Engineer: The target is a putative luciferase-like monooxygenase from Streptomyces olivochromogenes: MGPQALRAAGELADGILPYLAGPRALSEHIVPALTAAAEAAGRPAPRIVALVSGVVTDEVDAVRAKVTEQLAFYEQIPSYARVIELSGGRRASDVAVIGDEKTVAAEVRRYRDAGATEVVFSGTEIAGEADRRRTWTLLGELAG

The starting antibody Fv is: VH: EVQLVESGGGLIQPGGSLRLSCVVSGFSINSGLVSWIRQAPGKGLEWVSVILNEYLSLYADSVKGRFTISRDSSQNTLYLQMNSLRAEDTAVYYCARSYGGFDAWGQGTLVTVSS VL: DIQMTQSPSPLSASVGDRVTITCQASQDIGKYLNWYQQKPGKAPKLLIHDASTLQAGVPSRFSGSGSGTDFTFTISSLQPEDIATYYCQQYDTIFITFGGGTKVEIK

This is the structural model for those sequences.
Amino acid sequence: MGPQALRAAGELADGILPYLAGPRALSEHIVPALTAAAEAAGRPAPRIVALVSGVVTDEVDAVRAKVTEQLAFYEQIPSYARVIELSGGRRASDVAVIGDEKTVAAEVRRYRDAGATEVVFSGTEIAGEADRRRTWTLLGELAG
Amino acid sequence: EVQLVESGGGLIQPGGSLRLSCVVSGFSINSGLVSWIRQAPGKGLEWVSVILNEYLSLYADSVKGRFTISRDSSQNTLYLQMNSLRAEDTAVYYCARSYGGFDAWGQGTLVTVSS
Amino acid sequence: DIQMTQSPSPLSASVGDRVTITCQASQDIGKYLNWYQQKPGKAPKLLIHDASTLQAGVPSRFSGSGSGTDFTFTISSLQPEDIATYYCQQYDTIFITFGGGTKVEIK
Repeated sequence: MGPQALRAAGELADGILPYLAGPRALSEHIVPALTAAAEAAGRPAPRIVALVSGVVTDEVDAVRAKVTEQLAFYEQIPSYARVIELSGGRRASDVAVIGDEKTVAAEVRRYRDAGATEVVFSGTEIAGEADRRRTWTLLGELAG
Repeated sequence: EVQLVESGGGLIQPGGSLRLSCVVSGFSINSGLVSWIRQAPGKGLEWVSVILNEYLSLYADSVKGRFTISRDSSQNTLYLQMNSLRAEDTAVYYCARSYGGFDAWGQGTLVTVSS
Repeated sequence: DIQMTQSPSPLSASVGDRVTITCQASQDIGKYLNWYQQKPGKAPKLLIHDASTLQAGVPSRFSGSGSGTDFTFTISSLQPEDIATYYCQQYDTIFITFGGGTKVEIK
């Protein structure tokens, strides 16, 4: 039986793109499974691009409600439901990264510590243009 | 009422390009998963592609590198750009909603790749 | 990818016969398997989801069972309108795969 956490990940030429997989799912399930598979195949560990639903915003509750609606259909897909559960969430929006700059920066750091090579945010426009720009500015600073 | 309507099929020579459209109504293209599924004449169903979000699109190995899925939220429309077409791409192309069971299908659009 | 193997194909039977189609997955997919009916010139129709749950309006002569790697689709008493091709489809992974199909014909 293959690791169920990998059944929800996209493929890249040199790695994978897990979506809705929080730091716990990465460190405890995804990274160990990829490391074991790479060793068995005699290949180097793949690049891991953590794709994250998230945004920098002061309107945390309102934005989380919108994210809950937008991501609800992923909860009906068994591979995503499994990876949400492995992340410690009940809803897809529980794995989303929503908060002020300090909160988001801390969570990006947790993703990297869990083994993500890169962290990419999707859906950053959900709270409007100003918060999208706040998000891009922060992510640019964290990369630099 | 959920509806999906494909268009853009036709006759094309090998190596050519064609773009298919799937206009959906009754739900937002951004909040439901719509796949492209094809069926060659007399053959079985083959899942082709889905777009999950702006960074994540999935393709069957048979079309990777040649086909590109995209969507336009303002028109509630899904697209399939098909390049470097081969005779093996001849099929009826359907768009269908819901990963957990395709319970809504379009009527299909025929793509014929022939010299 | 998860390969789905259907058998038999084709299948000939008489009206009133019990018809059984099997679908085998190359890996454990739990109960995340669906069955479709397709008549000539038409889009497929979802009959059964999650191995055994009938879609609304589907006649009770249709049934499904199984989990893991081995799944069965049954028509308890074949009717003339059941002449079609039947497909299984897994959705346990984000890469959807269909079985090769089973064409059911009247003998």

Analyst: Every structure and change in binding described here is a prediction, not a measurement.

Engineer: With each chain numbered sequentially, and H: and L: marking the antibody's heavy and light chains, what do H:L52W, H:E54T and L:I94Y do?

Analyst: Predicted affinity falls sharply. In the parent sequence, CDR-H2's H:Leu52 lies against target Tyr74 and Tyr80, and H:Glu54 hydrogen-bonds to the backbone of target Gly123. In CDR-L3, L:Ile94 only grazes the target. The larger rings may not fit, but this design has no reliable pose to show it.

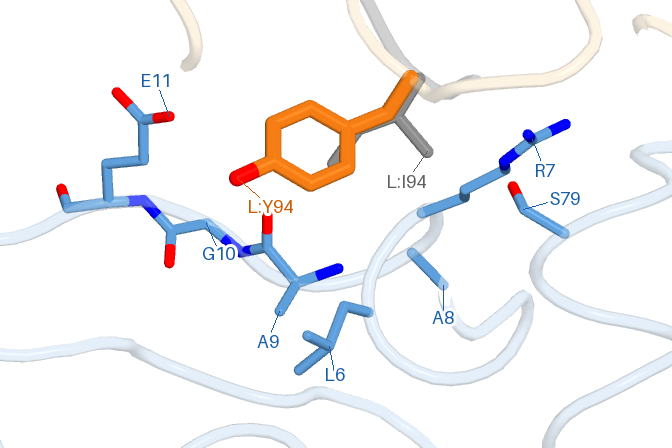
L:I94Y is overlaid on the parent pose near target Arg7 and Ser79, with the old side chain gray, the new one orange and the target blue. Only one of the repeated predictions is pictured each time, with dashes for its possible hydrogen bonds; a bond that most other predictions lack is treated as absent in the text.

Engineer: What about H:Y55Q with L:I29L, L:Y32F and L:Y91S?

Analyst: That design is predicted to bind far more weakly. In CDR-H2, H:Gln55 keeps the tyrosine's contacts with target Leu51 and Ser122 but loses Val120. L:Phe32 still meets target Pro78, whereas L:Ser91 hardly reaches it, and L:Leu29 stays off the interface. Losing aromatic cover over nonpolar residues is a plausible cost.

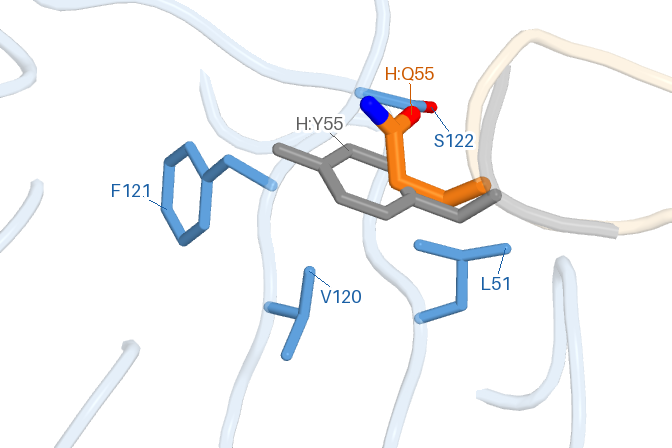
H:Y55Q is shown with target Leu51, Val120 and Ser122.

Engineer: How does H:S31Y fare with L:D28Y, L:Y32M and L:F95N?

Analyst: Computed binding goes down. H:Tyr31 in CDR-H1 gains packing and a hydrogen bond with target Gln70, but L:Asn95 in CDR-L3 gives up the phenylalanine's contact with target Glu11. L:Met32 retains target Pro78, and L:Tyr28 makes no lasting contact. The lost ring at L:95 may outweigh the gain, though nothing isolates it.

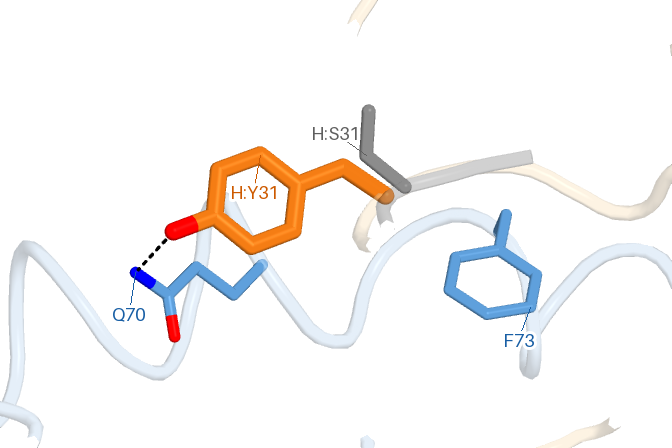
H:S31Y is shown beside target Gln70 and Phe73.

Engineer: And L:I94T alone?

Analyst: Predicted affinity is essentially unchanged. The isoleucine skims target Arg7, Ser79 and Tyr80, while the smaller, more polar threonine settles against Tyr80. That contact brings no clear benefit, so the starting Fv remains the parent sequence.

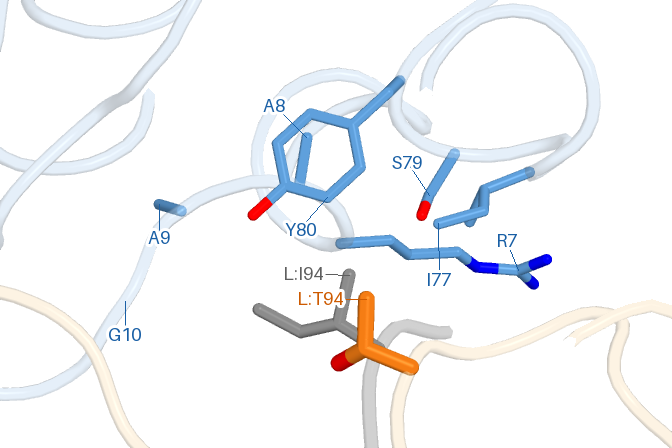
L:I94T is shown near target Arg7, Ser79 and Tyr80.

Engineer: What happens with H:N53V, H:Y99D and L:D28K?

Analyst: Predicted affinity is much lower. In the parent sequence, H:Tyr99 of CDR-H3 rests on target Ile77, H:Asn53 of CDR-H2 brushes target Tyr19, Leu51 and Tyr74, and L:Asp28 has no stable partner. A charged aspartate would be a poor match for Ile77, but without a dependable pose that is only an inference.

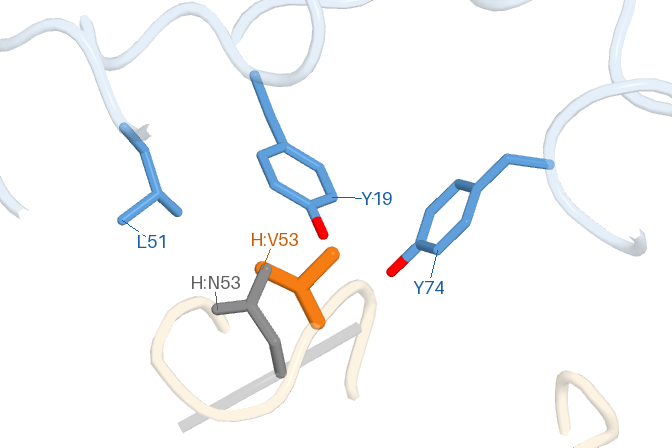
H:N53V is overlaid on the parent pose beside target Tyr19, Leu51 and Tyr74.

Engineer: What do H:E54S, H:Y55K, H:Y99Q and L:Q27I give?

Analyst: Computed binding goes down steeply. The design removes the rings that cover target Leu51, Val120 and Ile77, along with the glutamate bonded to target Gly123. L:Gln27 is only marginally in reach of target Arg7. Polar replacements probably suit the nonpolar patches badly, although the new contacts cannot be placed with confidence.

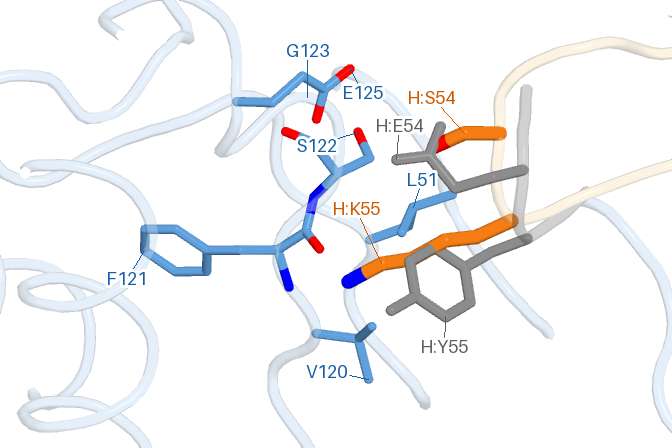
H:Y55K and H:E54S are shown with target Leu51, Val120, Ser122, Gly123 and Glu125.

Engineer: What does H:Y55W do by itself?

Analyst: Predicted affinity falls a long way. H:Tyr55 lies across Leu51, Val120 and Ser122 on the target's strands, and with tryptophan no convincing pose emerges. Being aromatic is evidently not enough here. The bulkier double ring may be too large or differently shaped from the available space.

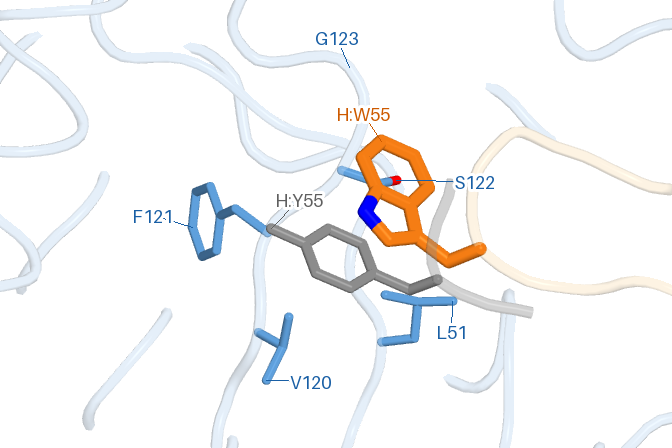
H:Y55W is shown at target Leu51, Val120 and Ser122.

Engineer: How about H:S31Y, H:G32N and H:L58Y?

Analyst: Predicted affinity rises, and this becomes the parent sequence. H:Tyr31 reaches target Gln70 with packing and a hydrogen bond, where serine only grazes target Phe73. In CDR-H2, H:Tyr58 hydrogen-bonds to target Tyr80, where leucine has no steady contact. H:Asn32, like the glycine, just skims Phe73.

Nearby, H:Leu56 picks up target Leu51 and H:Tyr99 picks up target Pro78, while H:Glu54 loses both its bond to target Gly123 and its closeness to the like-charged Glu125. Long side chains tipped with hydroxyls plausibly bridge gaps here, but the credit belongs to the set.

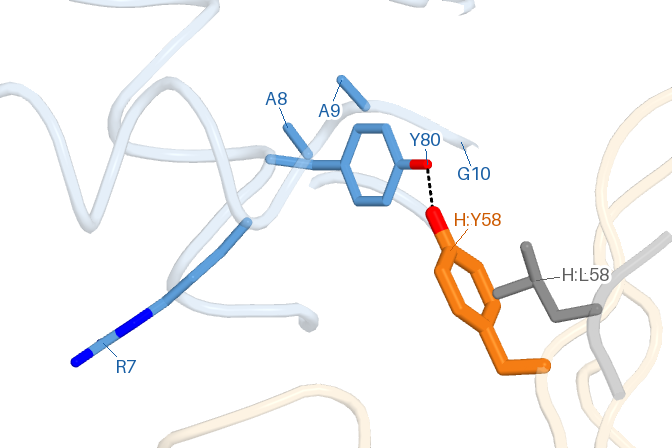
H:L58Y is shown with target Ala8, Ala9, Gly10 and Tyr80.

Engineer: What follows from H:N53M?

Analyst: It is predicted to bind more weakly. H:Asn53 now hydrogen-bonds to target Tyr74, and methionine trades that for packing against target Tyr19 and Leu51. H:Leu52 also loses its backbone bond to Tyr74, H:Tyr31 its bond to target Gln70, and H:Tyr55 its contact with target Val120. New contacts from H:Tyr58 to target Ala8, Ala9 and Gly10 apparently do not compensate.

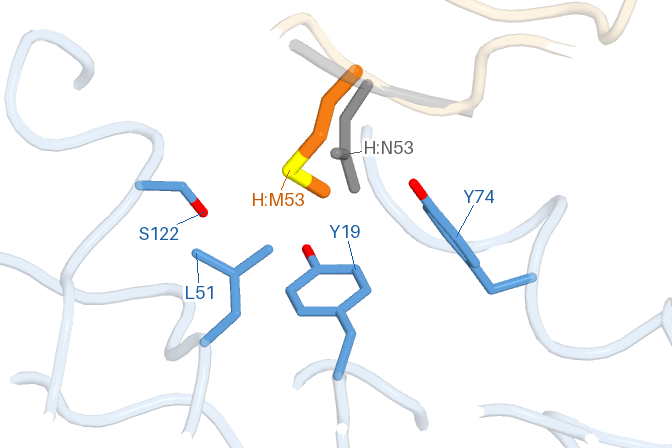
H:N53M is shown among target Tyr19, Leu51, Tyr74 and Ser122.

Engineer: And L:Y32H on its own?

Analyst: Computed binding holds about level, so the parent sequence stays. Either ring at this CDR-L1 position sits against target Pro78. Meanwhile, L:Asp92 swaps a salt bridge with target Arg7 for a hydrogen bond to target Gln4, with no evident net effect.

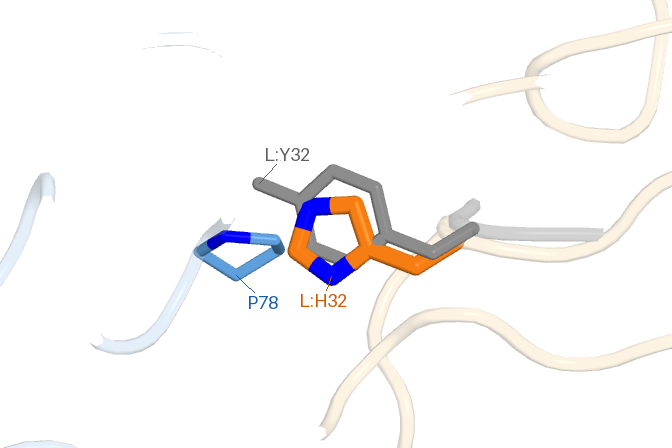
L:Y32H is shown against target Pro78.

Engineer: What if L:Y32H comes with L:Y91H, L:D92E and L:I94L?

Analyst: Predicted affinity is higher, and all four enter the parent sequence. L:His32 keeps target Pro78, while L:His91 largely withdraws from it. L:Glu92 bonds to target Gln4 in place of the aspartate's salt bridge with Arg7, and L:Leu94 meets target Ile77 as the isoleucine does.

H:Glu54 gains hydrogen bonds to target Ser122 and the Gly123 backbone, though H:Tyr31 loses its bond to target Gln70 and H:Leu33 leaves Ile77. The local contacts do not explain the gain well; a subtle resettling of the interface might.

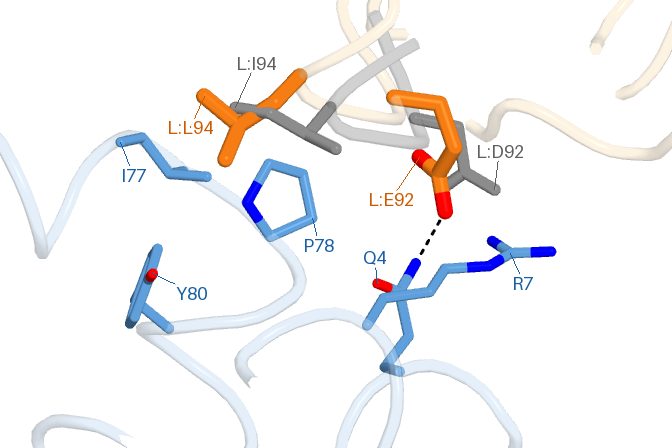
L:D92E and L:I94L are shown with target Gln4, Arg7, Ile77 and Tyr80.

Engineer: Where do H:L52V, H:N53R and H:Y58K lead?

Analyst: Computed binding goes down. H:Val52 preserves the leucine's contacts, but H:Arg53 bonds to target Tyr19 and Ser122 instead of Tyr74, and H:Lys58 loses the link to target Tyr80. The pose shifts, and H:Tyr55 comes away from target Leu51 and Ser122. The long arginine may win its contacts at that tyrosine's expense.

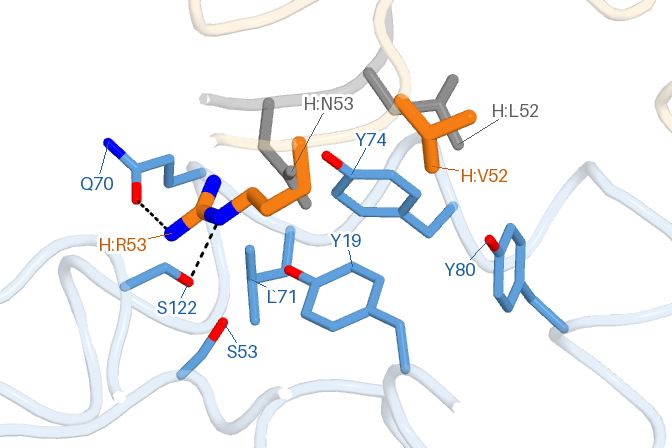
H:N53R and H:L52V are shown near target Tyr19, Tyr74, Tyr80 and Ser122.

Engineer: What about H:Y31F, H:L33V, H:Y58H and H:G100A?

Analyst: Predicted affinity is lower. H:Phe31 touches target Glu69 as well as Gln70, H:Val33 keeps target Phe73, and H:Ala100 comes to rest on target Gln76 as H:Tyr99 leaves it. However, the shorter H:His58 makes no bond to target Tyr80, and H:Asn53 and H:Glu54 lose theirs to target Tyr74 and Ser122. Those polar losses may outweigh the added packing.

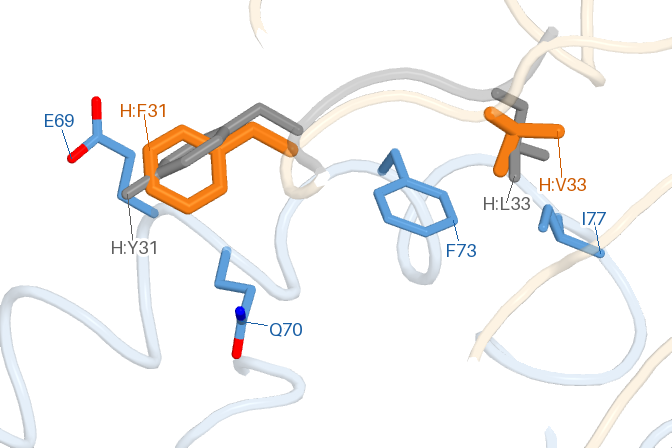
H:Y31F and H:L33V are shown with target Glu69, Gln70, Phe73 and Ile77.

Engineer: How do H:Y55F, H:Y58G and H:G100I turn out?

Analyst: This design is predicted to bind much more weakly. H:Phe55 retains the tyrosine's packing partners, which suggests the trouble lies elsewhere. H:Gly58 has no side chain to reach target Tyr80, H:Ile100 finds no stable contact, and H:Tyr99 loses target Ile77 and Pro78. A branched residue in place of glycine could distort CDR-H3.

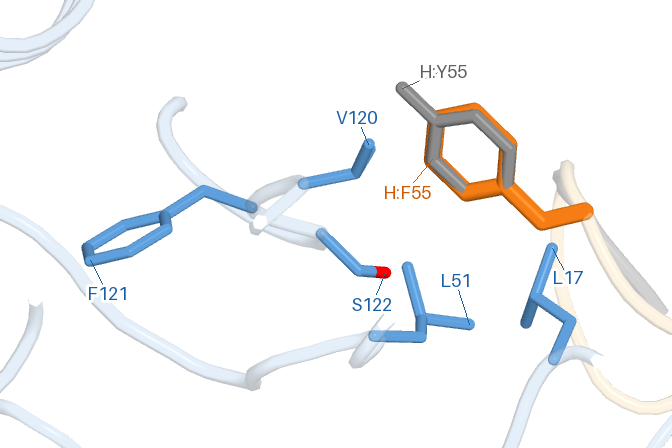
H:Y55F is shown beside target Leu17, Leu51, Val120 and Ser122.

Engineer: What does L:L94V do alone?

Analyst: Predicted affinity falls. Both side chains lie against target Ile77, so the contacts offer no clear explanation. The shorter valine may fill the space less snugly than leucine.

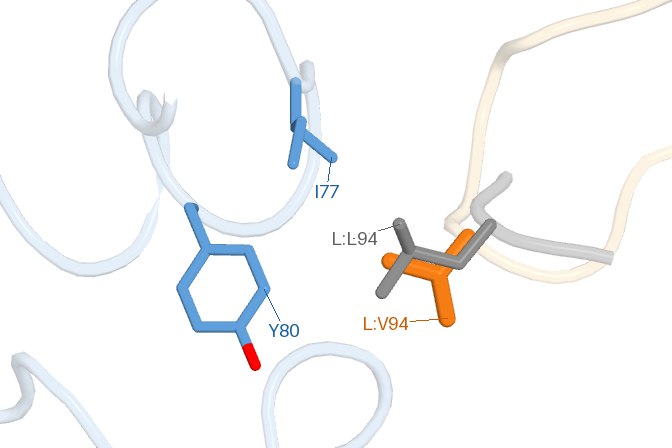
L:L94V is shown with target Ile77 and Tyr80.

Engineer: And H:Y55V with H:Y99Q and L:H32W?

Analyst: Computed binding goes down. H:Val55 keeps target Leu51 and adds Leu17 but loses Val120 and Ser122, while H:Glu54 lets go of target Ser122 and Gly123. H:Gln99 merely brushes target Gln76, where tyrosine covers Gln76, Ile77 and Pro78. L:Trp32 maintains the Pro78 contact, so the loss of the broad tyrosine rings seems the likelier cause.

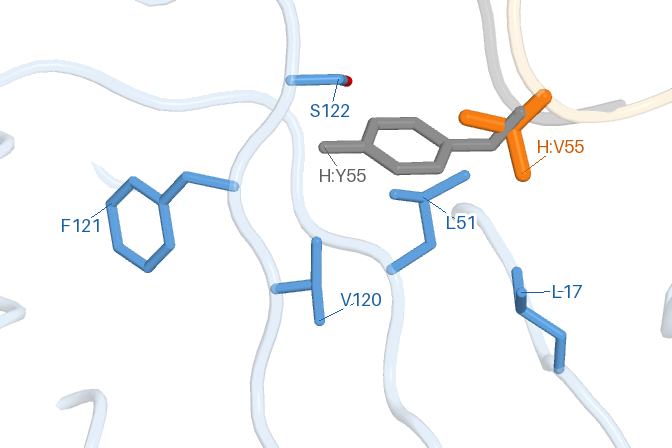
H:Y55V is shown among target Leu17, Leu51, Val120 and Ser122.

Engineer: What is the effect of H:L33A?

Analyst: It is predicted to bind more tightly and becomes the parent sequence. In CDR-H1, alanine still touches target Phe73, and L:Leu94 gains contact with target Tyr80. H:Glu54 loses its bond to target Ser122, and H:Tyr99 leaves target Gln76. Trimming the side chain may let the antibody seat better. The earlier design with valine here loses ground, but its other mutations obscure the comparison.

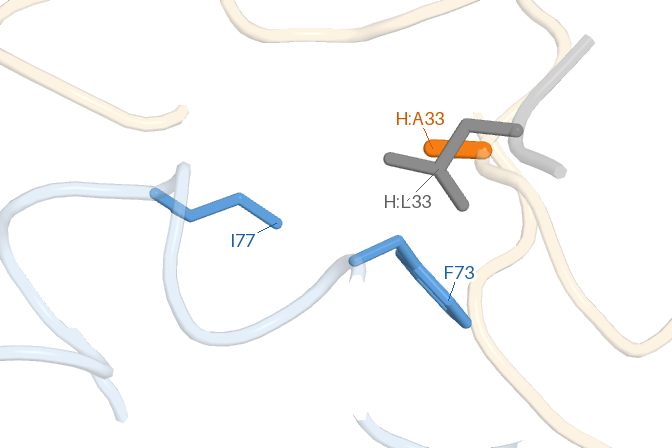
H:L33A is shown beside target Phe73 and Ile77.

Engineer: Which design is best overall?

Analyst: That one, with predicted affinity far higher than at the start and a confidently modelled interface. It carries H:S31Y, H:G32N, H:L33A, H:L58Y, L:Y32H, L:Y91H, L:D92E and L:I94L: VH: EVQLVESGGGLIQPGGSLRLSCVVSGFSINYNAVSWIRQAPGKGLEWVSVILNEYLSYYADSVKGRFTISRDSSQNTLYLQMNSLRAEDTAVYYCARSYGGFDAWGQGTLVTVSS VL: DIQMTQSPSPLSASVGDRVTITCQASQDIGKHLNWYQQKPGKAPKLLIHDASTLQAGVPSRFSGSGSGTDFTFTISSLQPEDIATYYCQQHETLFITFGGGTKVEIK

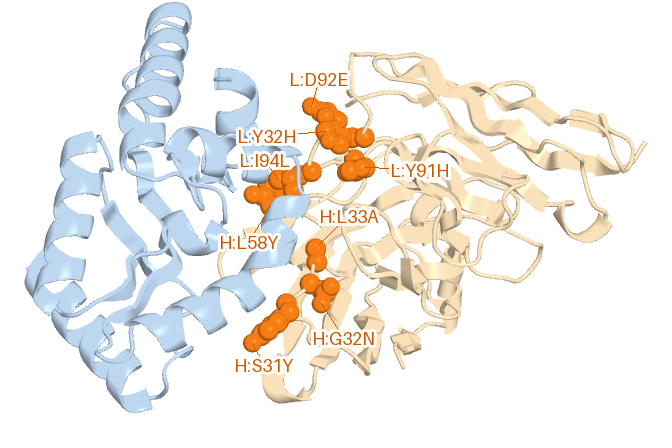
The final complex has the target in pale blue, the antibody in pale orange and the side chains that differ from the start as orange spheres.

Engineer: What does this target want from a binder?

Analyst: The predictions favor an interface centered on CDR-H2. H:Tyr55 and H:Leu56 cover the target's strands around Leu51, H:Leu52 and the compact, polar H:Asn53 hold target Tyr74, and H:Tyr58 reaches target Tyr80 with a hydrogen bond.

Along the target's stretch from Glu69 to Tyr80, they favor fitted packing: rings at H:31, H:99 and L:32, a small alanine at H:33, and leucine over valine at L:94. The framework's H:Lys64 adds a salt bridge to target Glu11.

They argue against tryptophan at H:55 and methionine at H:53, each tested alone. Less certainly, because other mutations come along, they also disfavor nonaromatic residues at H:55 or H:99, replacing H:Tyr58, and enlarging H:Gly100. Extra contacts tend not to raise predicted affinity when they displace these anchors.